Target, a DUF1795 domain-containing protein from Bacteroidota: MKIHYYTIFITLCCYTASSENKPNMNMNTFEIPEAGIAFDLPKEWVLFGKTGKLEHGKVQYSYSHDHVQGEGRLINPSIIVTLDKSSWFKDEVHYLDDKLGFYTTMGDTIGPTYSPDDSKNPLTIKGAHFSIGTSGTEDHPYGQYLMLITFWNEKAGFHMEIQTSRVDLESKKAEYEALLASIRNM

Starting minibinder: NYLQLRQLDSRLTKEEGNKKTWELTVRVVDTGDIVKAEAVLIETDEGSKLTITAKYDGEEYVYIFPHPR

Predicted complex (target, then binder):
Amino acid sequence: MKIHYYTIFITLCCYTASSENKPNMNMNTFEIPEAGIAFDLPKEWVLFGKTGKLEHGKVQYSYSHDHVQGEGRLINPSIIVTLDKSSWFKDEVHYLDDKLGFYTTMGDTIGPTYSPDDSKNPLTIKGAHFSIGTSGTEDHPYGQYLMLITFWNEKAGFHMEIQTSRVDLESKKAEYEALLASIRNM
Amino acid sequence: NYLQLRQLDSRLTKEEGNKKTWELTVRVVDTGDIVKAEAVLIETDEGSKLTITAKYDGEEYVYIFPHPR
Repeated sequence: MKIHYYTIFITLCCYTASSENKPNMNMNTFEIPEAGIAFDLPKEWVLFGKTGKLEHGKVQYSYSHDHVQGEGRLINPSIIVTLDKSSWFKDEVHYLDDKLGFYTTMGDTIGPTYSPDDSKNPLTIKGAHFSIGTSGTEDHPYGQYLMLITFWNEKAGFHMEIQTSRVDLESKKAEYEALLASIRNM
Repeated sequence: NYLQLRQLDSRLTKEEGNKKTWELTVRVVDTGDIVKAEAVLIETDEGSKLTITAKYDGEEYVYIFPHPR
């Protein structure tokens, strides 16, 4: 595995876990009513799609903003929040394992995964796991970078995937840190 | 019509004035199928507009992204 992946992940996680939220960013609050969850995104992000219904088993919310380009590549940063019917899963560990398996089956390389109690976990919401990964075969600054947030409760299984380039993540580090820290119960 | 897509790769195929075109390789999230899509970026003094078009299972899906002004 490339040393650059671990260096970037470690720096982000350690910084986020040890730093206070910075109040000087323009953020909009988005709500996921079916799960009773809210989170904040910078003003450039918009909800551009919602599909399904939780009573039918799954609902997905899709968010995006401007693109990142360079070296002949185009990355359209995206967030997908998926809710799954909670009764289809035995517990939080079952839900986590199912989602890690899903992303791995789709061709992602996932790791590390930080438990809710880990000091390297940047999340403030209780009971959530934080995973880091890549979606692709090339290791370069415009390669696909994945962050995965999972938790499960009586309302739903919740997972959020954040996909962007390494360059975007580094240049907008504070915004992504604020997003991760903002995920909360309403 | 809406289809969840994950980008796997992109390749700049044309650059002409204020217009850039990429070929995208994407995965349809629900099926795992890999398809090609086209991204067209047009930049003006008013801002930029990104249009992504994918054809899948006999349907055309179009995604348009606004940008800051």

All structures and outcomes below were computed from models of the binding interface rather than measured.

## Candidate 1: R27E

R27, in the binder's second strand, lay against target M106 and hydrogen-bonded to its backbone. The R27E variant was predicted to lose affinity, so the starting design remained the reference, the best design so far. The variant could not be placed reliably on the target. Glutamate is shorter than arginine and cannot donate a hydrogen bond to a backbone carbonyl, which may explain the loss.

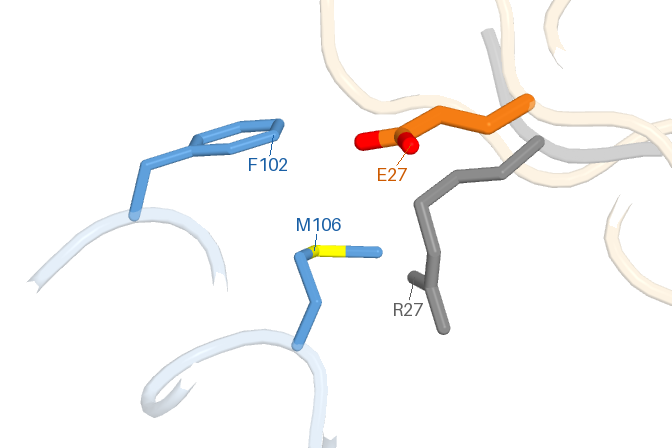
R27E near target F102 and M106, with the old side chain in gray, the new one in orange and target residues in blue. Each close-up shows one of several predicted models, with close polar atoms joined by dashes; the description keeps to bonds found in a majority of the models.

## Candidate 2: W22Y+I52K

Binder W22, in strand 2, rested on target Q69, R73 and L74, while I52, in strand 4, only grazed target N76. Predicted affinity for W22Y+I52K went up, and this candidate became the reference. Y22 stayed against R73 and L74 and hydrogen-bonded to Q69, and K52 hydrogen-bonded to N76. Binder E43 also gained a bond to Q69. Pairing polar groups with these target amides probably helped, though neither substitution could be credited alone.

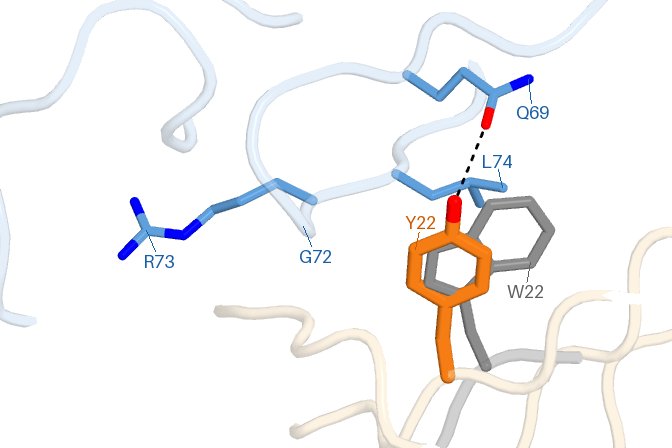
W22Y beside target Q69, G72, R73 and L74.

## Candidate 3: L8R

L8, in the binder's first strand, packed against target S135. L8R yielded a tighter binder in the model and was carried forward. The arginine formed a salt bridge with target D108 and a hydrogen bond to the M106 backbone, while binder R27 gave up its own bond to that backbone and settled against target F102. A long, positive side chain apparently suited this acidic site better than a hydrocarbon.

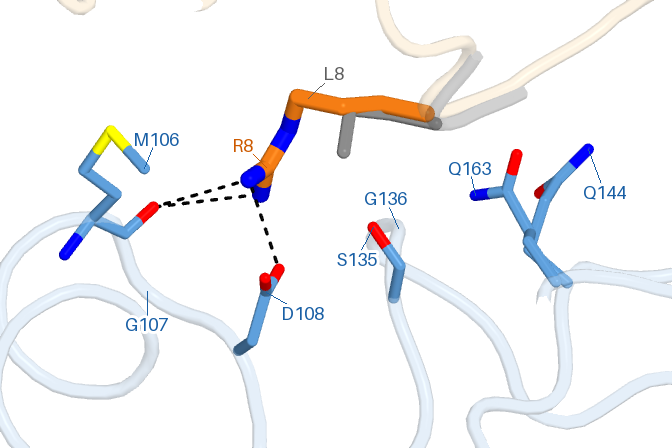
L8R among target M106, D108, S135 and Q144.

## Candidate 4: H67M

Binder H67, in the C-terminal loop, touched target I10 and D66 and hydrogen-bonded to the latter. With H67M, binding was expected to weaken, and the substitution was dropped. Methionine still touched D66 but lost the hydrogen bond and the I10 contact, and binder N1 and Y2 parted from target Y6. A flexible thioether may have been a poor replacement for a flat ring with a polar edge.

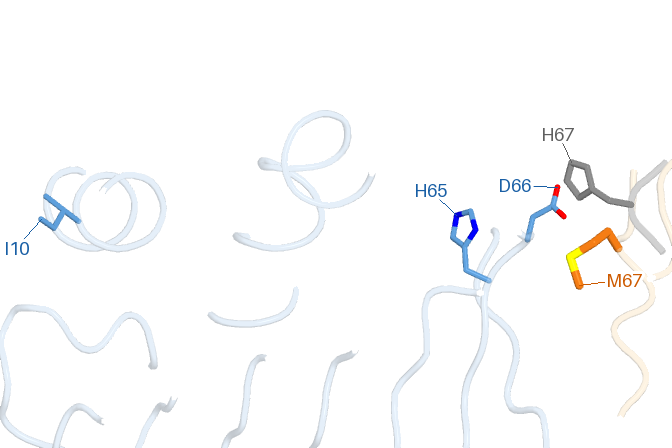
H67M near target I10, H65 and D66.

## Candidate 5: Y63A

Y63, in the binder's fifth strand, lay against target Y6. Predicted affinity for Y63A was severely compromised, and the reference stood. No dependable binding arrangement emerged. Cutting the ring back to a methyl group removed aromatic packing and may also have deprived the binder's own sheet of support.

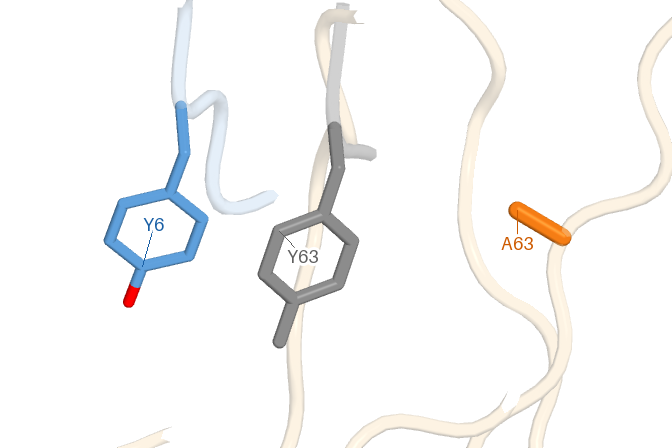
Y63A beside target Y6, with the variant laid onto the reference pose.

## Candidate 6: I64A

The neighboring binder residue, I64, made backbone hydrogen bonds with target Y6 and I8 and packed against T7. The I64A variant lost affinity in the prediction and was set aside. Alanine kept the backbone bonds but no longer touched T7. The cost therefore seemed to come from the side chain, since isoleucine both offers more packing surface and favors a strand conformation.

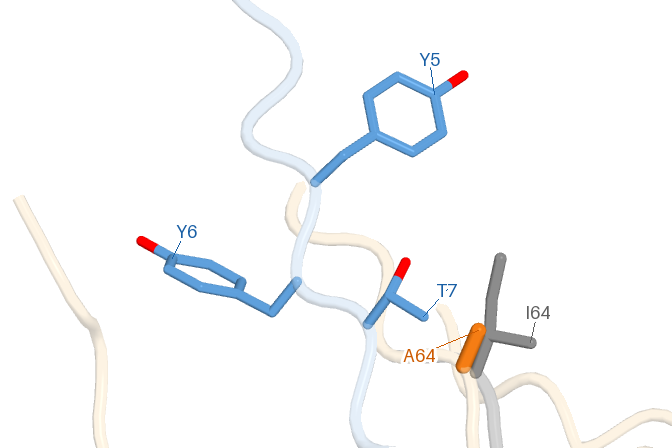
I64A alongside target Y5, Y6 and T7.

## Candidate 7: E43Q

Binder E43, in strand 3, hydrogen-bonded to target Q69. Predicted affinity for E43Q went down, leaving the reference unchanged. Glutamine only brushed Q69, and the binder's N-terminus lost its contacts with target Y6. Although the two side chains are nearly the same shape, the charged carboxylate was probably the better acceptor for the Q69 amide.

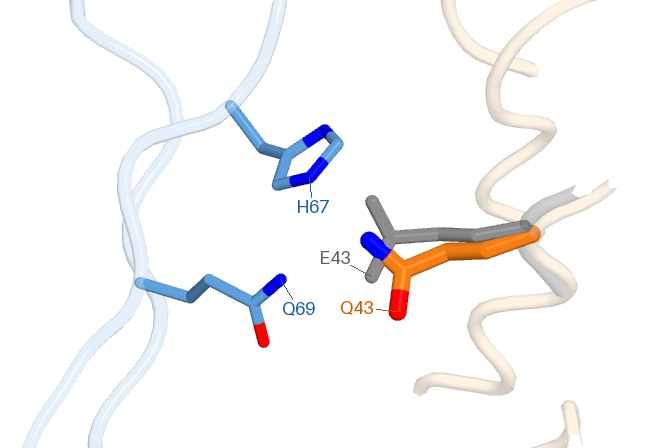
E43Q near target H67 and Q69.

## Candidate 8: Q4I

Q4, in the binder's N-terminal loop, hydrogen-bonded to target S62. Q4I gave a binder predicted to be tighter, which became the reference. Isoleucine nestled against T51, Q60, S62 and I80 on the target's sheet, and binder F65 regained an earlier contact with target F48. Burying a branched nonpolar side chain here appeared to be worth more than the hydrogen bond. The N-terminal contacts with target Y6 vanished here too, so their loss alone was a weak explanation for candidates 4 and 7.

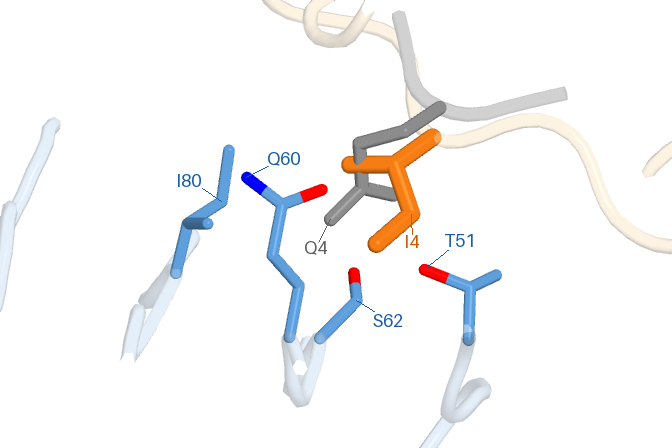
Q4I among target T51, Q60, S62 and I80.

## Candidate 9: K36I

Binder K36, in strand 3, had no lasting contact with the target. When K36I was applied, modelled binding strengthened, and the substitution was kept. Isoleucine made no lasting contact either, although binder H67 now lay against target V46 and F48. The contacts offered no direct explanation, but a β-branched residue may have steadied the binder's sheet.

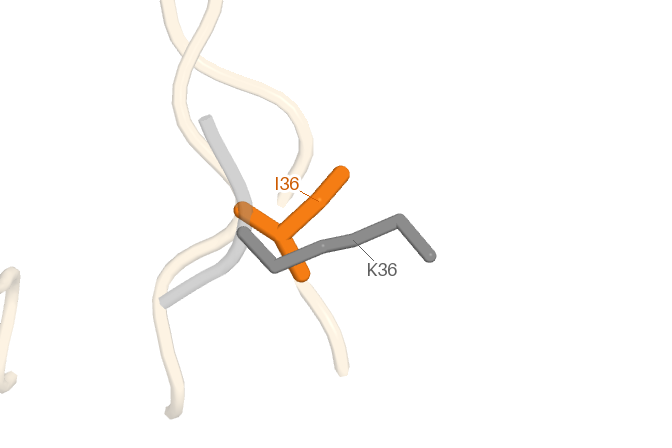
K36I, with no target residue close enough to be drawn.

## Candidate 10: K52L+H67Q

Binder K52 hydrogen-bonded to target N76, and binder H67 rested on target V46 and F48. Predicted affinity for K52L+H67Q fell sharply, and the pair was rejected. Leucine made no stable target contact, and glutamine retained F48 but not V46. Nearby, binder Y22 left target G72, and binder L50 left the target's H67. The missing hydrogen bond, the missing ring or both could have been responsible.

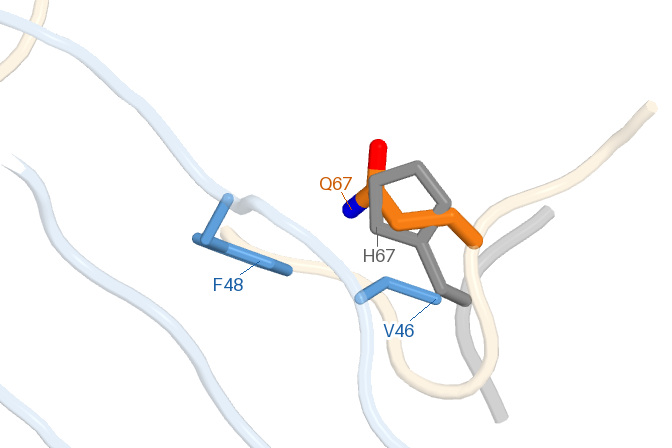
H67Q beside target V46 and F48.

## Candidate 11: I4W+L41S

Binder I4 packed against target T51, Q60, S62 and I80, and L41, in strand 3, against target H67. The I4W+L41S variant was predicted to lose much affinity and was not kept. Tryptophan lay against G49, T51 and S62 and hydrogen-bonded to T51, but abandoned Q60 and I80. Serine traded packing on target H67 for a hydrogen bond. The new bonds apparently did not repay the lost nonpolar fit, though the two effects could not be separated.

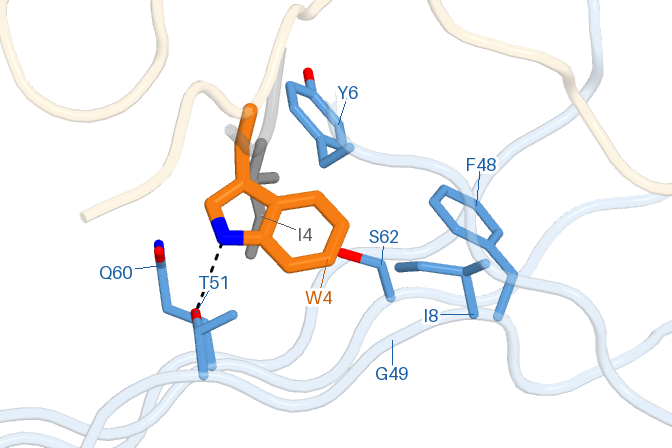
I4W near target F48, G49, T51, Q60 and S62.

## Candidate 12: R6H+F65Y

Binder R6, in strand 1, formed a salt bridge with target E161, while F65, in strand 5, touched target F48, H65 and N76. Predicted affinity for R6H+F65Y rose, making it the new reference. Histidine packed against target F102, Y103 and E161 and hydrogen-bonded to S135 and E161. Tyrosine kept the phenylalanine's contacts and added S64. Binder R27 also bonded to the F102 backbone, and I34 met target M106. A compact polar ring plausibly suited the partly aromatic, partly polar site around position 6, but Y65 may have shared in the gain.

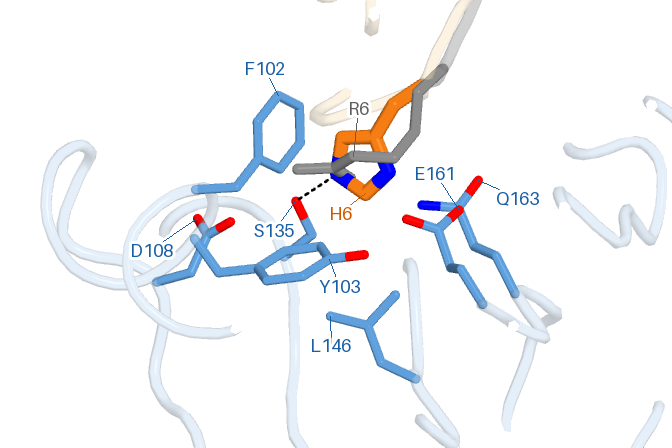
R6H among target F102, Y103, S135 and E161.

## Candidate 13: Y22M+L50E

Binder Y22 hydrogen-bonded to target Q69 and covered G72, R73 and L74. L50, in strand 4, touched target H67 and L74. Y22M+L50E yielded a far looser binder in the model and was discarded. Its position on the target was uncertain. Methionine removed both ring and hydroxyl, while glutamate introduced a charge where leucine had packed, and either change might have disrupted this patch.

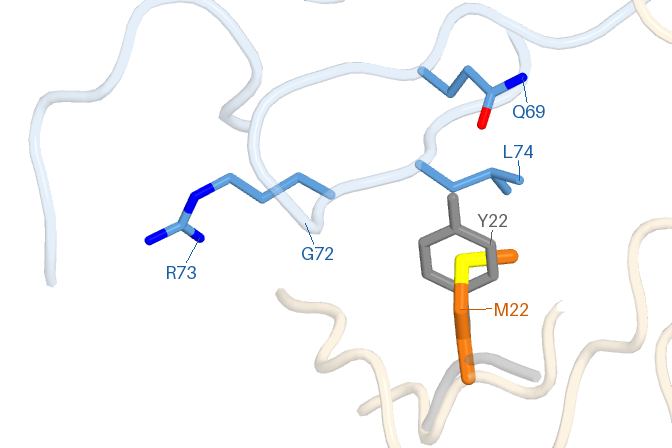
Y22M near target Q69, G72, R73 and L74, with the variant laid onto the reference pose.

## Candidate 14: S10H

Binder S10, in strand 1, hydrogen-bonded to the backbone of target L74. With S10H, binding was expected to weaken greatly, so the reference was retained. The model found no convincing placement for the variant. Serine can bond to a backbone at close quarters, where an imidazole ring probably had too little room.

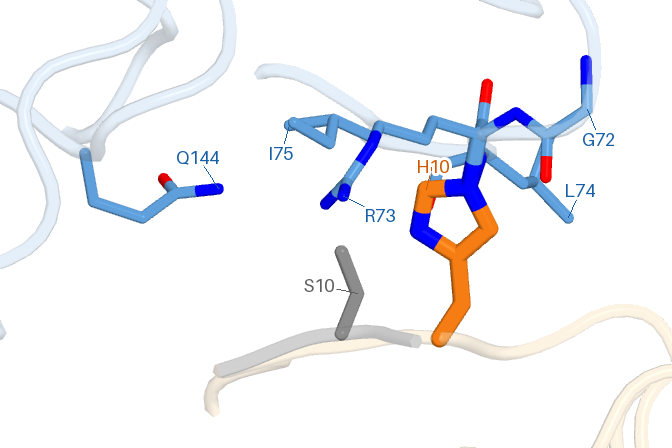
S10H near target G72, R73, L74, I75 and Q144.

## Candidate 15: R8L

Binder R8 paired with target D108, bonded to the M106 backbone and used its own backbone to bond to Q144. Predicted affinity for the reversion R8L was compromised, and arginine stayed. Leucine only skimmed these residues, along with S135 and G136, and a new bond from binder H6 to D108 did not make up the difference. As in candidate 3, arginine's charge and reach seemed to matter.

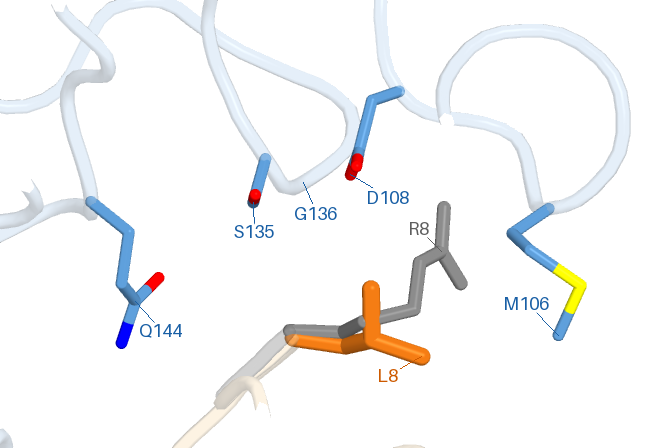
R8L among target M106, D108, S135, G136 and Q144.

## Candidate 16: H67Y

Binder H67 still lay against target V46 and F48. The H67Y variant kept about the same predicted affinity and did not displace the reference. Tyrosine touched the same residues. Together with the methionine result, this suggested that a flat ring mattered more here than histidine itself.

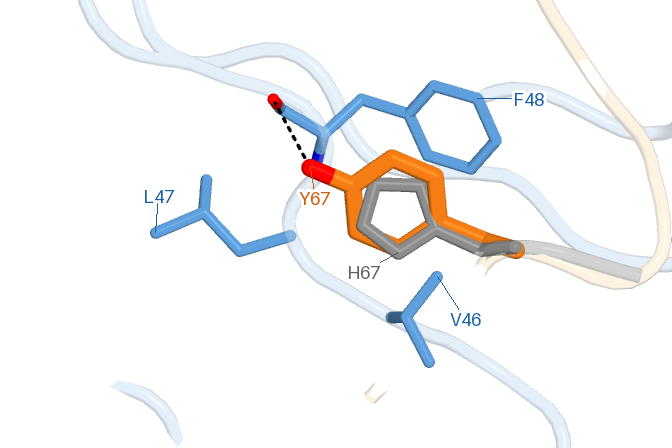
H67Y beside target V46, L47 and F48.

## The resulting design

Candidate 12 was the best overall, carrying Q4I+R6H+L8R+W22Y+K36I+I52K+F65Y. It was predicted to bind far better than the starting design, with a confidently modelled interface.

Final sequence: NYLILHQRDSRLTKEEGNKKTYELTVRVVDTGDIVIAEAVLIETDEGSKLTKTAKYDGEEYVYIYPHPR

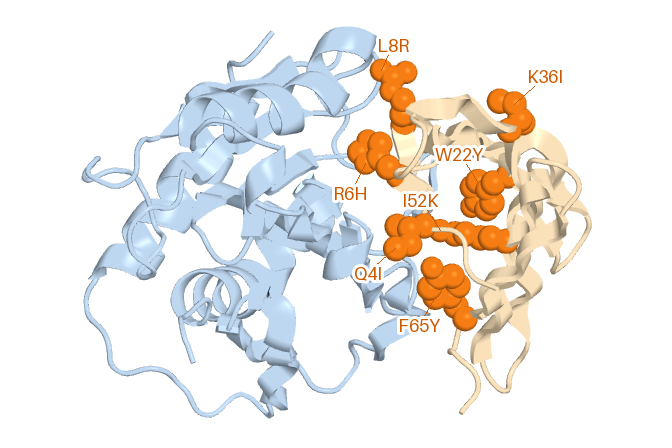
The whole final complex, with the target in pale blue, the binder in pale orange and side chains that differ from the start as orange spheres.

The predictions favored a binder whose N-terminal segment matched several neighboring target sites: a branched nonpolar residue at position 4 against T51 and I80, arginine at 8 for D108 and the M106 backbone, and a small hydrogen-bonding residue at 10 for the L74 backbone. They also favored arginine at 27 beside target F102 and M106, glutamate at 43 for Q69, and a ring at 67 over V46 and F48. Tyrosine at 63 and isoleucine at 36 and 64 were preferred, although none touched the target steadily in the final model.

Support for the other positions came only from paired substitutions. These favored histidine at 6 between target F102, Y103 and E161, tyrosine at 22 for Q69, lysine at 52 for N76, tyrosine at 65 on F48, and leucines at 41 and 50 against the target's H67.

The predictions argued against bulk at binder position 10, a negative charge at 27, neutral replacements at 8 or 43, and alanine at 63 or 64. Less certainly, they also disfavored tryptophan at 4 and polar replacements for the leucines at 41 and 50.